Q: What is the target, and where does the binder sit?

A: It is a DUF4189 domain-containing protein from Stenotrophomonas, possibly just one domain. The site spans a helix, the following loop and a neighboring strand. All structures and binding effects here are computed, not measured.

Q: Here is the target: MNWKHAVSLALLLPVSSAASAASAITYDKDGRYGYSMNQSSLTTAMQQSLHYCAARSRNCGQSASTTSEGYSAIATGTIALGFALGEKTADAAQRKAERMCRERANDCTLALLWREIPPRHIEPPQLPGTPAPAPAMTPALMPTPASRTDQPG

And the starting 63-residue minibinder: QDDIRLWVYEVPPEKGDDGVEEVDIFILERDGEYTAYIVKTYRDDDGNYFSKMKFVPFLSLFQ

Predicted complex (target, then binder):
């Protein structure tokens, strides 16, 4: 087995199967964030959450995700963010999100509360303008800074 | 609408990545500037997955 085949096989086994609903939140240190809910995979959920955070901030350096069924919540305050993903009850999700937010602010309120719904015959949506090169390769195969980013968007 | 482009590359976990199920490199481009992230995915004791993300220097990906 040569290197190309071994790398491709190893990368095709990951946890990114589309068996469960996935949600993610990506955020900066000042409470700006993006989120995604009920996506077909963790990778898709993470991609969407980062995409939306990056529209609001250049410092989206933290993220969390889940494939758990249950409830998720986001609470916000002045320069503050709290969240809970995949909690067993809606009340638990809300309390955890508000508690996390209150670590930095006194004006935290619930911004979102949703139910994690696993897909049952849902085909995953494709992200517009974000084709992943195939196959997934080591970082050394990514475009160089001088290549002008020739991949189509 | 957004002028943001995003690529995802799955890479093998390195030695010392205890408990890591998957590693991805996210590359974001905006206004000709590139930002890179390493995203590590874990599985907890209940069988649920979660991920952690961290900035990495973009040029370090070519060394």
């Amino acid at each position: 087995m040569n290197w190309k085949h071994a790398v491709s096989l190893a990368l095709l086994l990951p946890v990114s199967s589309a068996a469960s609903a996935a949600s993610a939140i990506t955020y900066d240190k000042d409470g700006r964030y993006g989120y995604s809910m009920n996506q077909s995979s963790l990778t898709t959920a993470m991609q969407q959450s980062l995409h939306y955070c990056a529209a609001r901030s250049r410092n989206c350096g933290q993220s969390a995700s889940t494939t758990s069924e249950g409830y998720s919540a986001i609470a916000t305050g002045t320069i503050a963010l709290g969240f809970a993903l995949g909690e067993k009850t809606a009340d638990a999700a809300q309390r955890k999100a508000e508690r996390m937010c209150r670590e930095r602010a006194n004006d935290c309120t619930l911004a979102l509360l949703w139910r994690e719904i696993p897909p049952r015959h849902i085909e995953p949506p494709q992200l517009p303008g974000t084709p992943a090169p195939a196959p997934a390769m080591t970082p050394a195969l990514m475009p160089t800074p001088a290549s002008r980013t020739d991949q189509p968007g | 609408q957004d002028d943001i482009r995003l690529w995802v590359y799955e890479v093998p976990p390195e030695k010392g990545d205890d408990g890591v199920e998957e590693v991805d490199i996210f590359i974001l481009e905006r206004d000709g500037e590139y930002t890179a992230y390493i995203v590590k995915t874990y599985r907890d004791d209940d069988g649920n997955y979660f991920s952690k993300m961290k900035f990495v220097p973009f040029l370090s990906l070519f060394q």

How do they meet?

A: The binder's sheet covers the target helix from Leu42 to Ala55, while its fourth strand runs alongside target Gly61 to Thr67. Binder Asp31 and Glu33 form salt bridges with target Arg58.

Q: What does Y49R do in the binder's fourth strand?

A: The variant ranks about level with the start and is not kept. Like tyrosine, arginine rests against target Leu42 and hydrogen-bonds to Thr67 through its backbone, so the ring seems dispensable.

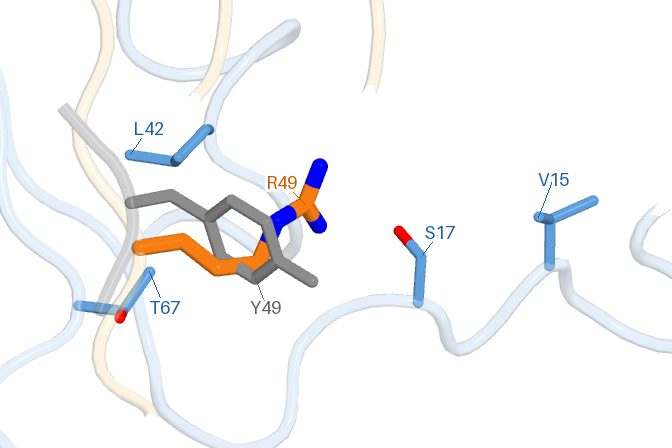
Y49R near target Leu42 and Thr67, with the old side chain gray, the new one orange and target residues blue. Throughout, dashed lines are the polar contacts of just the one model drawn; the text follows the consensus of the predictions, so the two can differ.

Q: What about R5S with R30D, in the first and second strands?

A: The pair is predicted to bind worse, and no reliable pose emerges. Binder Arg5 has no stable target contact, whereas Arg30 touches target Ala54 and Arg58 and hydrogen-bonds to the Ala54 backbone. Aspartate could complement Arg58 but may be too short to replace those contacts. Neither substitution is tested separately.

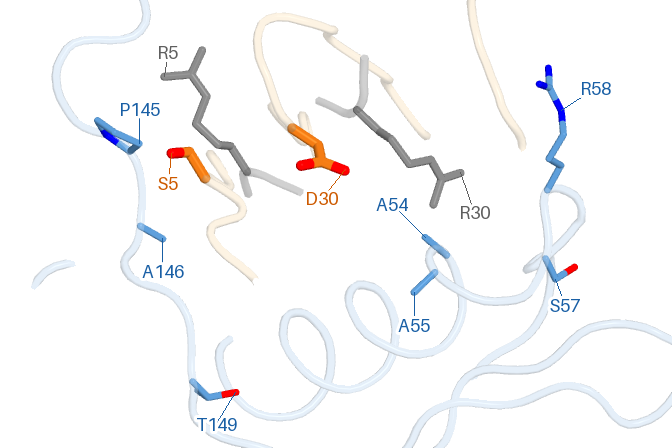
R30D and R5S, with target Ala54, Ala55 and Arg58.

Q: And D2Y with E10D?

A: The ranking is essentially unchanged. Binder position 2, in a loop, and position 10, in the first strand, make no lasting target contact before or after.

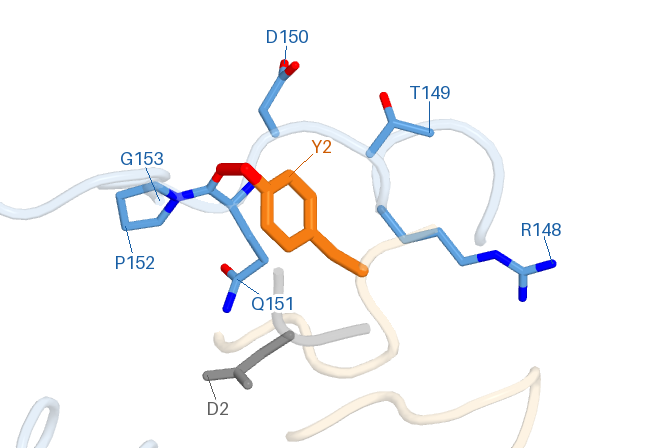
D2Y with target Arg148 to Gly153, the old binder overlaid on the new pose.

Q: How does E10Y with F26N fare?

A: It brings a large predicted loss, leaving no dependable pose. Binder Phe26, in the second strand, lies against target Met46, Gln47 and Leu50, a surface that small, polar asparagine would cover poorly. That is the likelier cause, as Glu10 makes no stable contact, but Tyr10 could contribute.

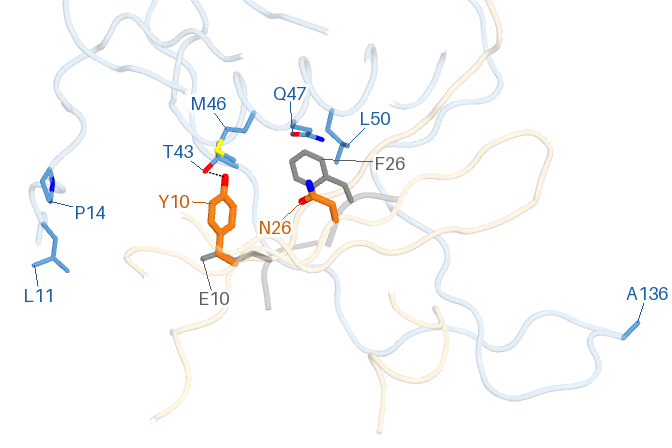
E10Y and F26N, with target Thr43, Met46, Gln47 and Leu50.

Q: What happens with W7H in the first strand?

A: There is no clear predicted change. Binder Trp7 touches target Pro133 and histidine finds no regular partner, suggesting that this contact outside the main site matters little.

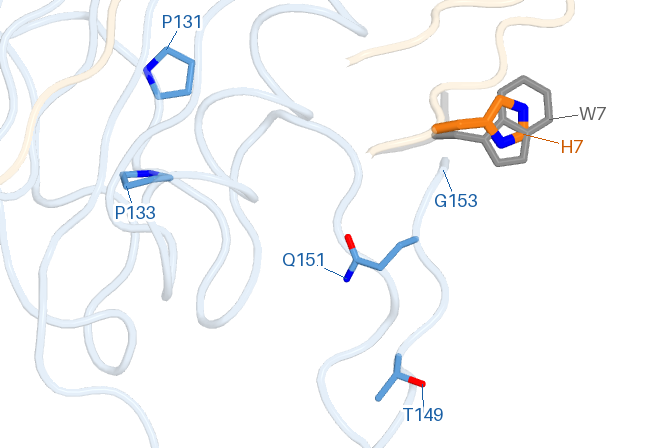
W7H with target Pro131 and Pro133.

Q: And K52Y in the fourth strand?

A: It ranks about the same. Lysine only grazes target Ser63, while tyrosine settles against Gln62. The pose moves, adding hydrogen bonds from binder Asn48 and Tyr49 but losing helix packing and the Asp31 salt bridge to target Arg58. These effects may cancel.

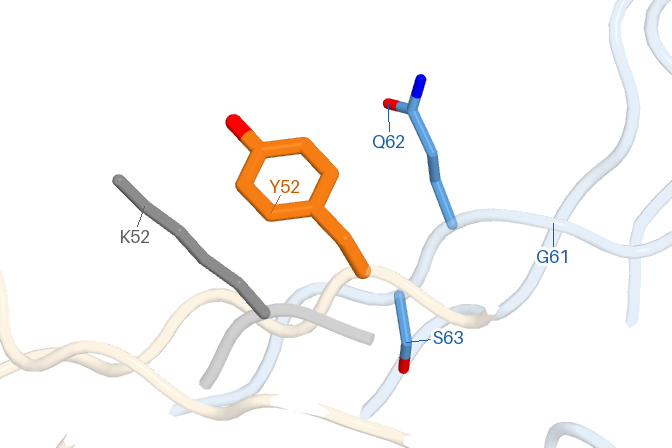
K52Y with target Gly61, Gln62 and Ser63.

Q: What about its neighbor, S51H?

A: Predicted binding stays similar, so the start remains the best design so far. Histidine retains serine's contact with target Met46 and a hydrogen bond to Ser65, adding contacts with Ser63 and Ala64. The binder shifts, however, and Asp31 again parts from target Arg58.

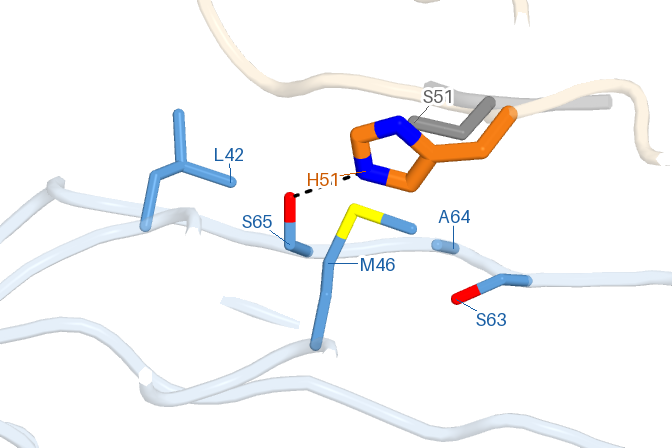
S51H with target Met46, Ser63, Ala64 and Ser65, the old binder overlaid on the new pose.

Q: Suppose Y49R is combined with F55K, also in the fourth strand?

A: This is a predicted gain and becomes the best design so far. Binder Arg49 behaves as before. Phe55 lies on target Asn59, Cys60 and Gly61, whereas lysine only brushes Arg58 and Gly61. In the adjusted pose, binder Tyr37 hydrogen-bonds to the target's Cys60 backbone and Met53 reaches Gln62. Since Y49R alone is neutral, F55K or the combination appears responsible, perhaps by letting the binder reseat.

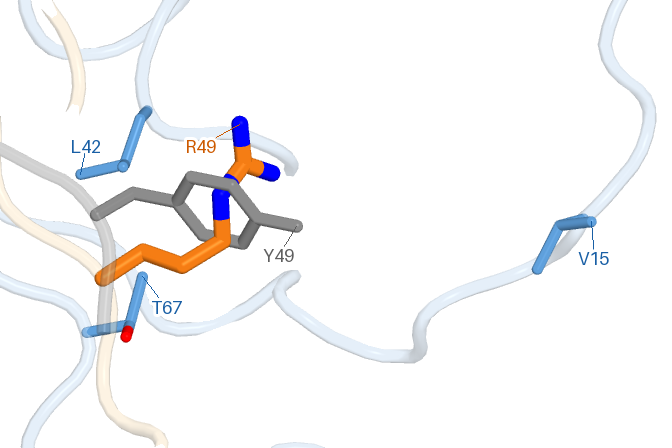
Y49R with target Leu42 and Thr67.

Q: Building on that, what does L6F do in the first strand?

A: It is predicted to destabilize the complex. Phenylalanine meets the same target residues as leucine, Gln47 and Leu50, and binder Asp24 even gains a hydrogen bond to target Thr43. The contacts do not explain the loss, though the ring may fit awkwardly.

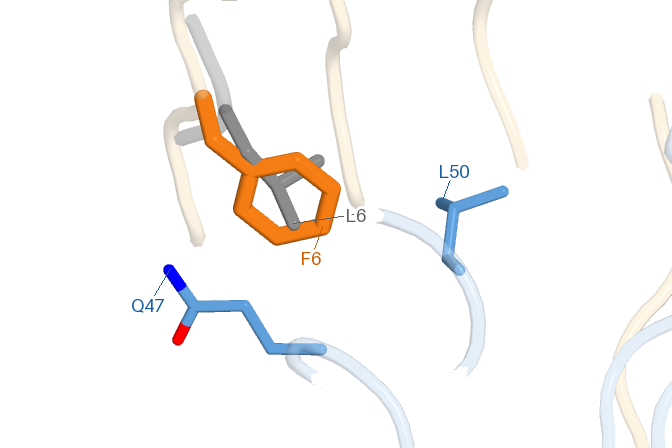
L6F with target Gln47 and Leu50.

Q: And I4Q, in the binder's opening loop?

A: That variant ranks lower than the best design so far. Isoleucine covers target His51, Ala54 and Ala55. Glutamine adds hydrogen bonds to His51 but leaves Ala55, and binder Leu28 loses target Leu50. Nonpolar coverage seems worth more here than the new bonds.

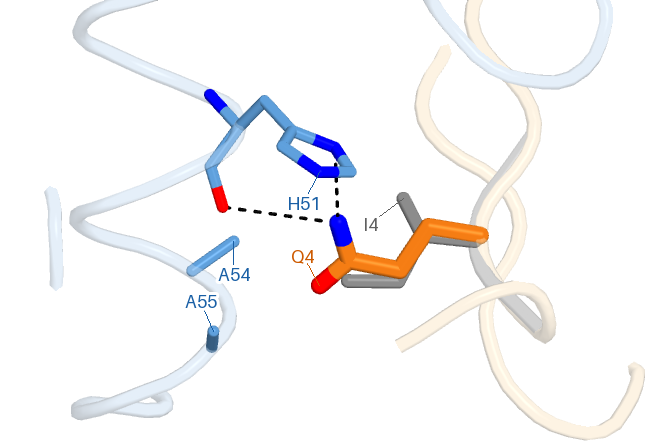
I4Q with target His51, Ala54 and Ala55, the old binder overlaid on the new pose.

Q: How about L6I?

A: It is predicted to bind better and is carried forward. Isoleucine keeps leucine's contacts with target Gln47 and Leu50, reaches His51 and adds a backbone hydrogen bond to Gln47. Its compact, beta-branched shape may suit this strand position better than leucine or phenylalanine.

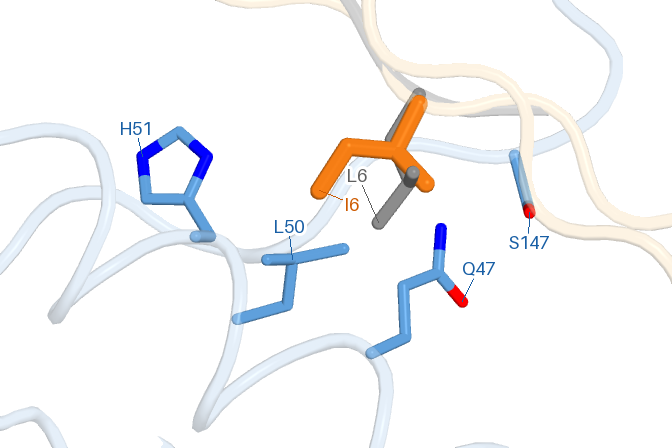
L6I with target Gln47, Leu50 and His51, the old binder overlaid on the new pose.

Q: What does S51A do?

A: Alanine is predicted to stabilize the complex, and it stays. Serine's side-chain hydrogen bond to target Ser65 disappears, but the backbone bond remains, and alanine touches Leu42 as well as Met46. Those hydrophobic neighbors may prefer a methyl group to polar serine or histidine.

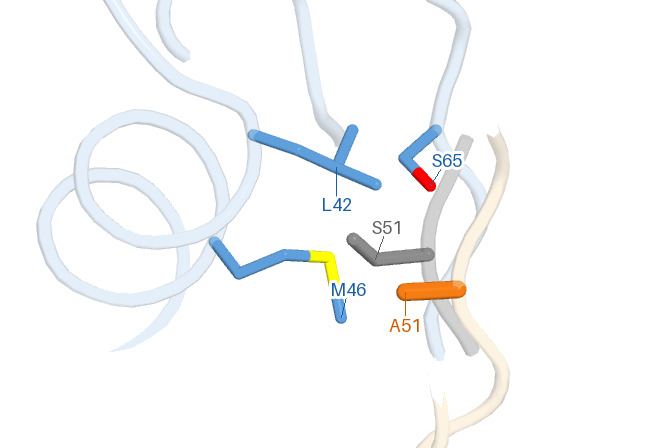
S51A with target Leu42, Met46 and Ser65.

Q: And L61I in the binder's helix?

A: The ranking hardly moves, so leucine remains. It only skims target Met142, away from the main site, and isoleucine has no persistent contact.

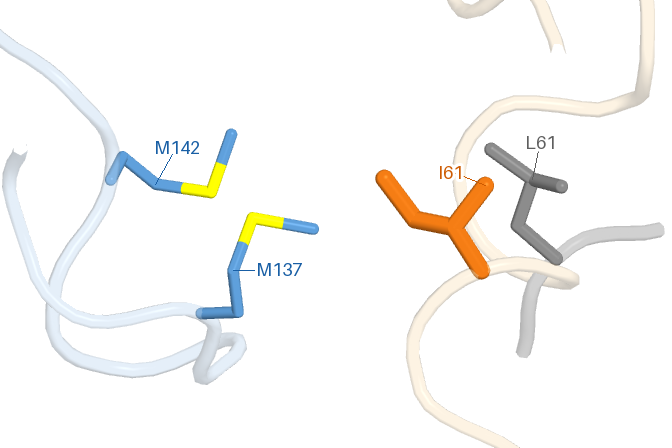
L61I with target Met137 and Met142.

Q: What about W7D with E22R?

A: Together they rank higher, giving a new best design so far. Binder Trp7 now only brushes target Arg148 and Gln151, and aspartate holds no stable contact. In the second strand, Glu22 grazes target Thr43, whereas the longer arginine hydrogen-bonds to it. Binder Val39 also packs against target Met46. The new bond is a plausible contributor, but neither substitution is isolated.

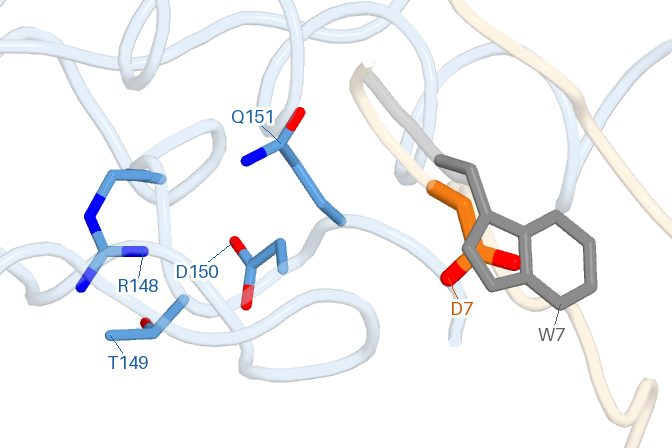
W7D with target Arg148 to Gln151.

Q: How does N48R fare in the fourth strand?

A: Predicted binding is much the same, and it is not adopted. Asparagine and arginine both touch and hydrogen-bond to target Ser68, so the added length and charge offer nothing evident.

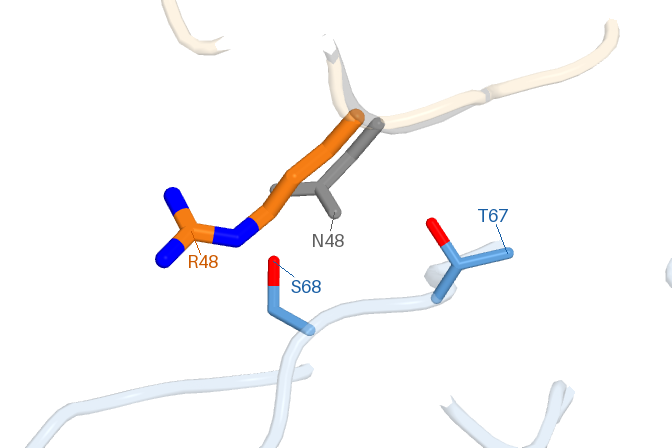
N48R with target Thr67 and Ser68.

Q: And R49Y with A51S, restoring both starting residues?

A: The result is a predicted loss. Tyrosine touches target Leu42 and Ser65, but the backbone pairing slips: binder position 49 moves from target Thr67 to Ser65, and position 51 from Ser65 to Ser63. Serine loses alanine's packing against Leu42 and Met46, and binder Asp24, Phe26 and Leu28 give up helix contacts. This agrees with the earlier preference for Ala51, though the two effects are not separated here.

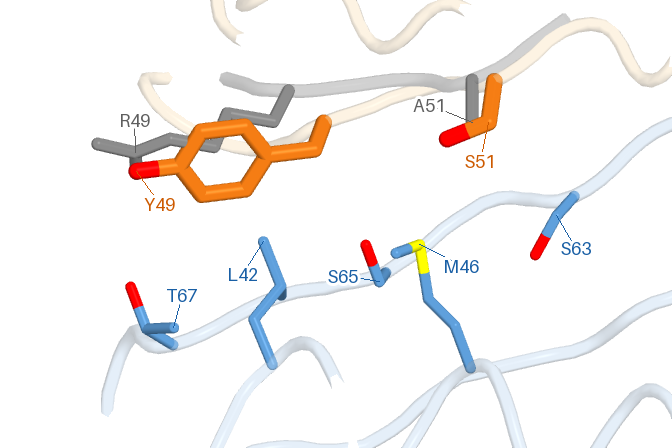
R49Y and A51S with target Leu42, Met46, Ser63, Ser65 and Thr67, the old binder overlaid on the new pose.

Q: Which design is best overall?

A: The one carrying L6I, W7D, E22R, Y49R, S51A and F55K. It ranks far higher than the start, and its interface is predicted with confidence.

Its sequence is: QDDIRIDVYEVPPEKGDDGVERVDIFILERDGEYTAYIVKTYRDDDGNRFAKMKKVPFLSLFQ

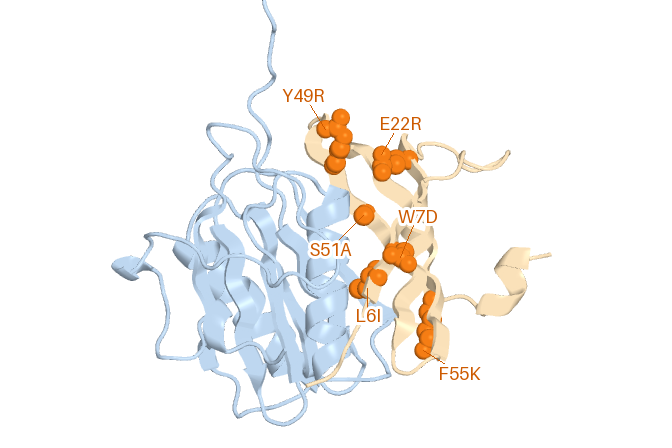
The final complex, with the target pale blue, the binder pale orange and side chains that differ from the start as orange spheres.

Q: What does this target want from a binder?

A: The predictions favor a nonpolar face over the target helix, especially Met46, Gln47, Leu50 and His51. The binder supplies it with isoleucine at 4 and 6 and an aromatic ring at 26, supported by Val8, Leu28, Tyr37, Val39 and Met53. Along the target strand, they favor backbone hydrogen bonds from binder positions 49 and 51 to Thr67 and Ser65, with alanine at 51.

Polar residues line the rim in the best model: binder Arg22 and Asp24 meet target Thr43, Arg30 meets Ala54, Asp31 and Glu33 pair with Arg58, and Asn48 meets Ser68. Lysine at 55 is favored alongside Arg49.

The predictions argue against glutamine at 4, phenylalanine at 6 and serine at 51. Asparagine at 26 and aspartate at 30 are also suspect, although each appears only with another substitution. Extra hydrogen bonds seem a poor trade when they cost packing against the helix.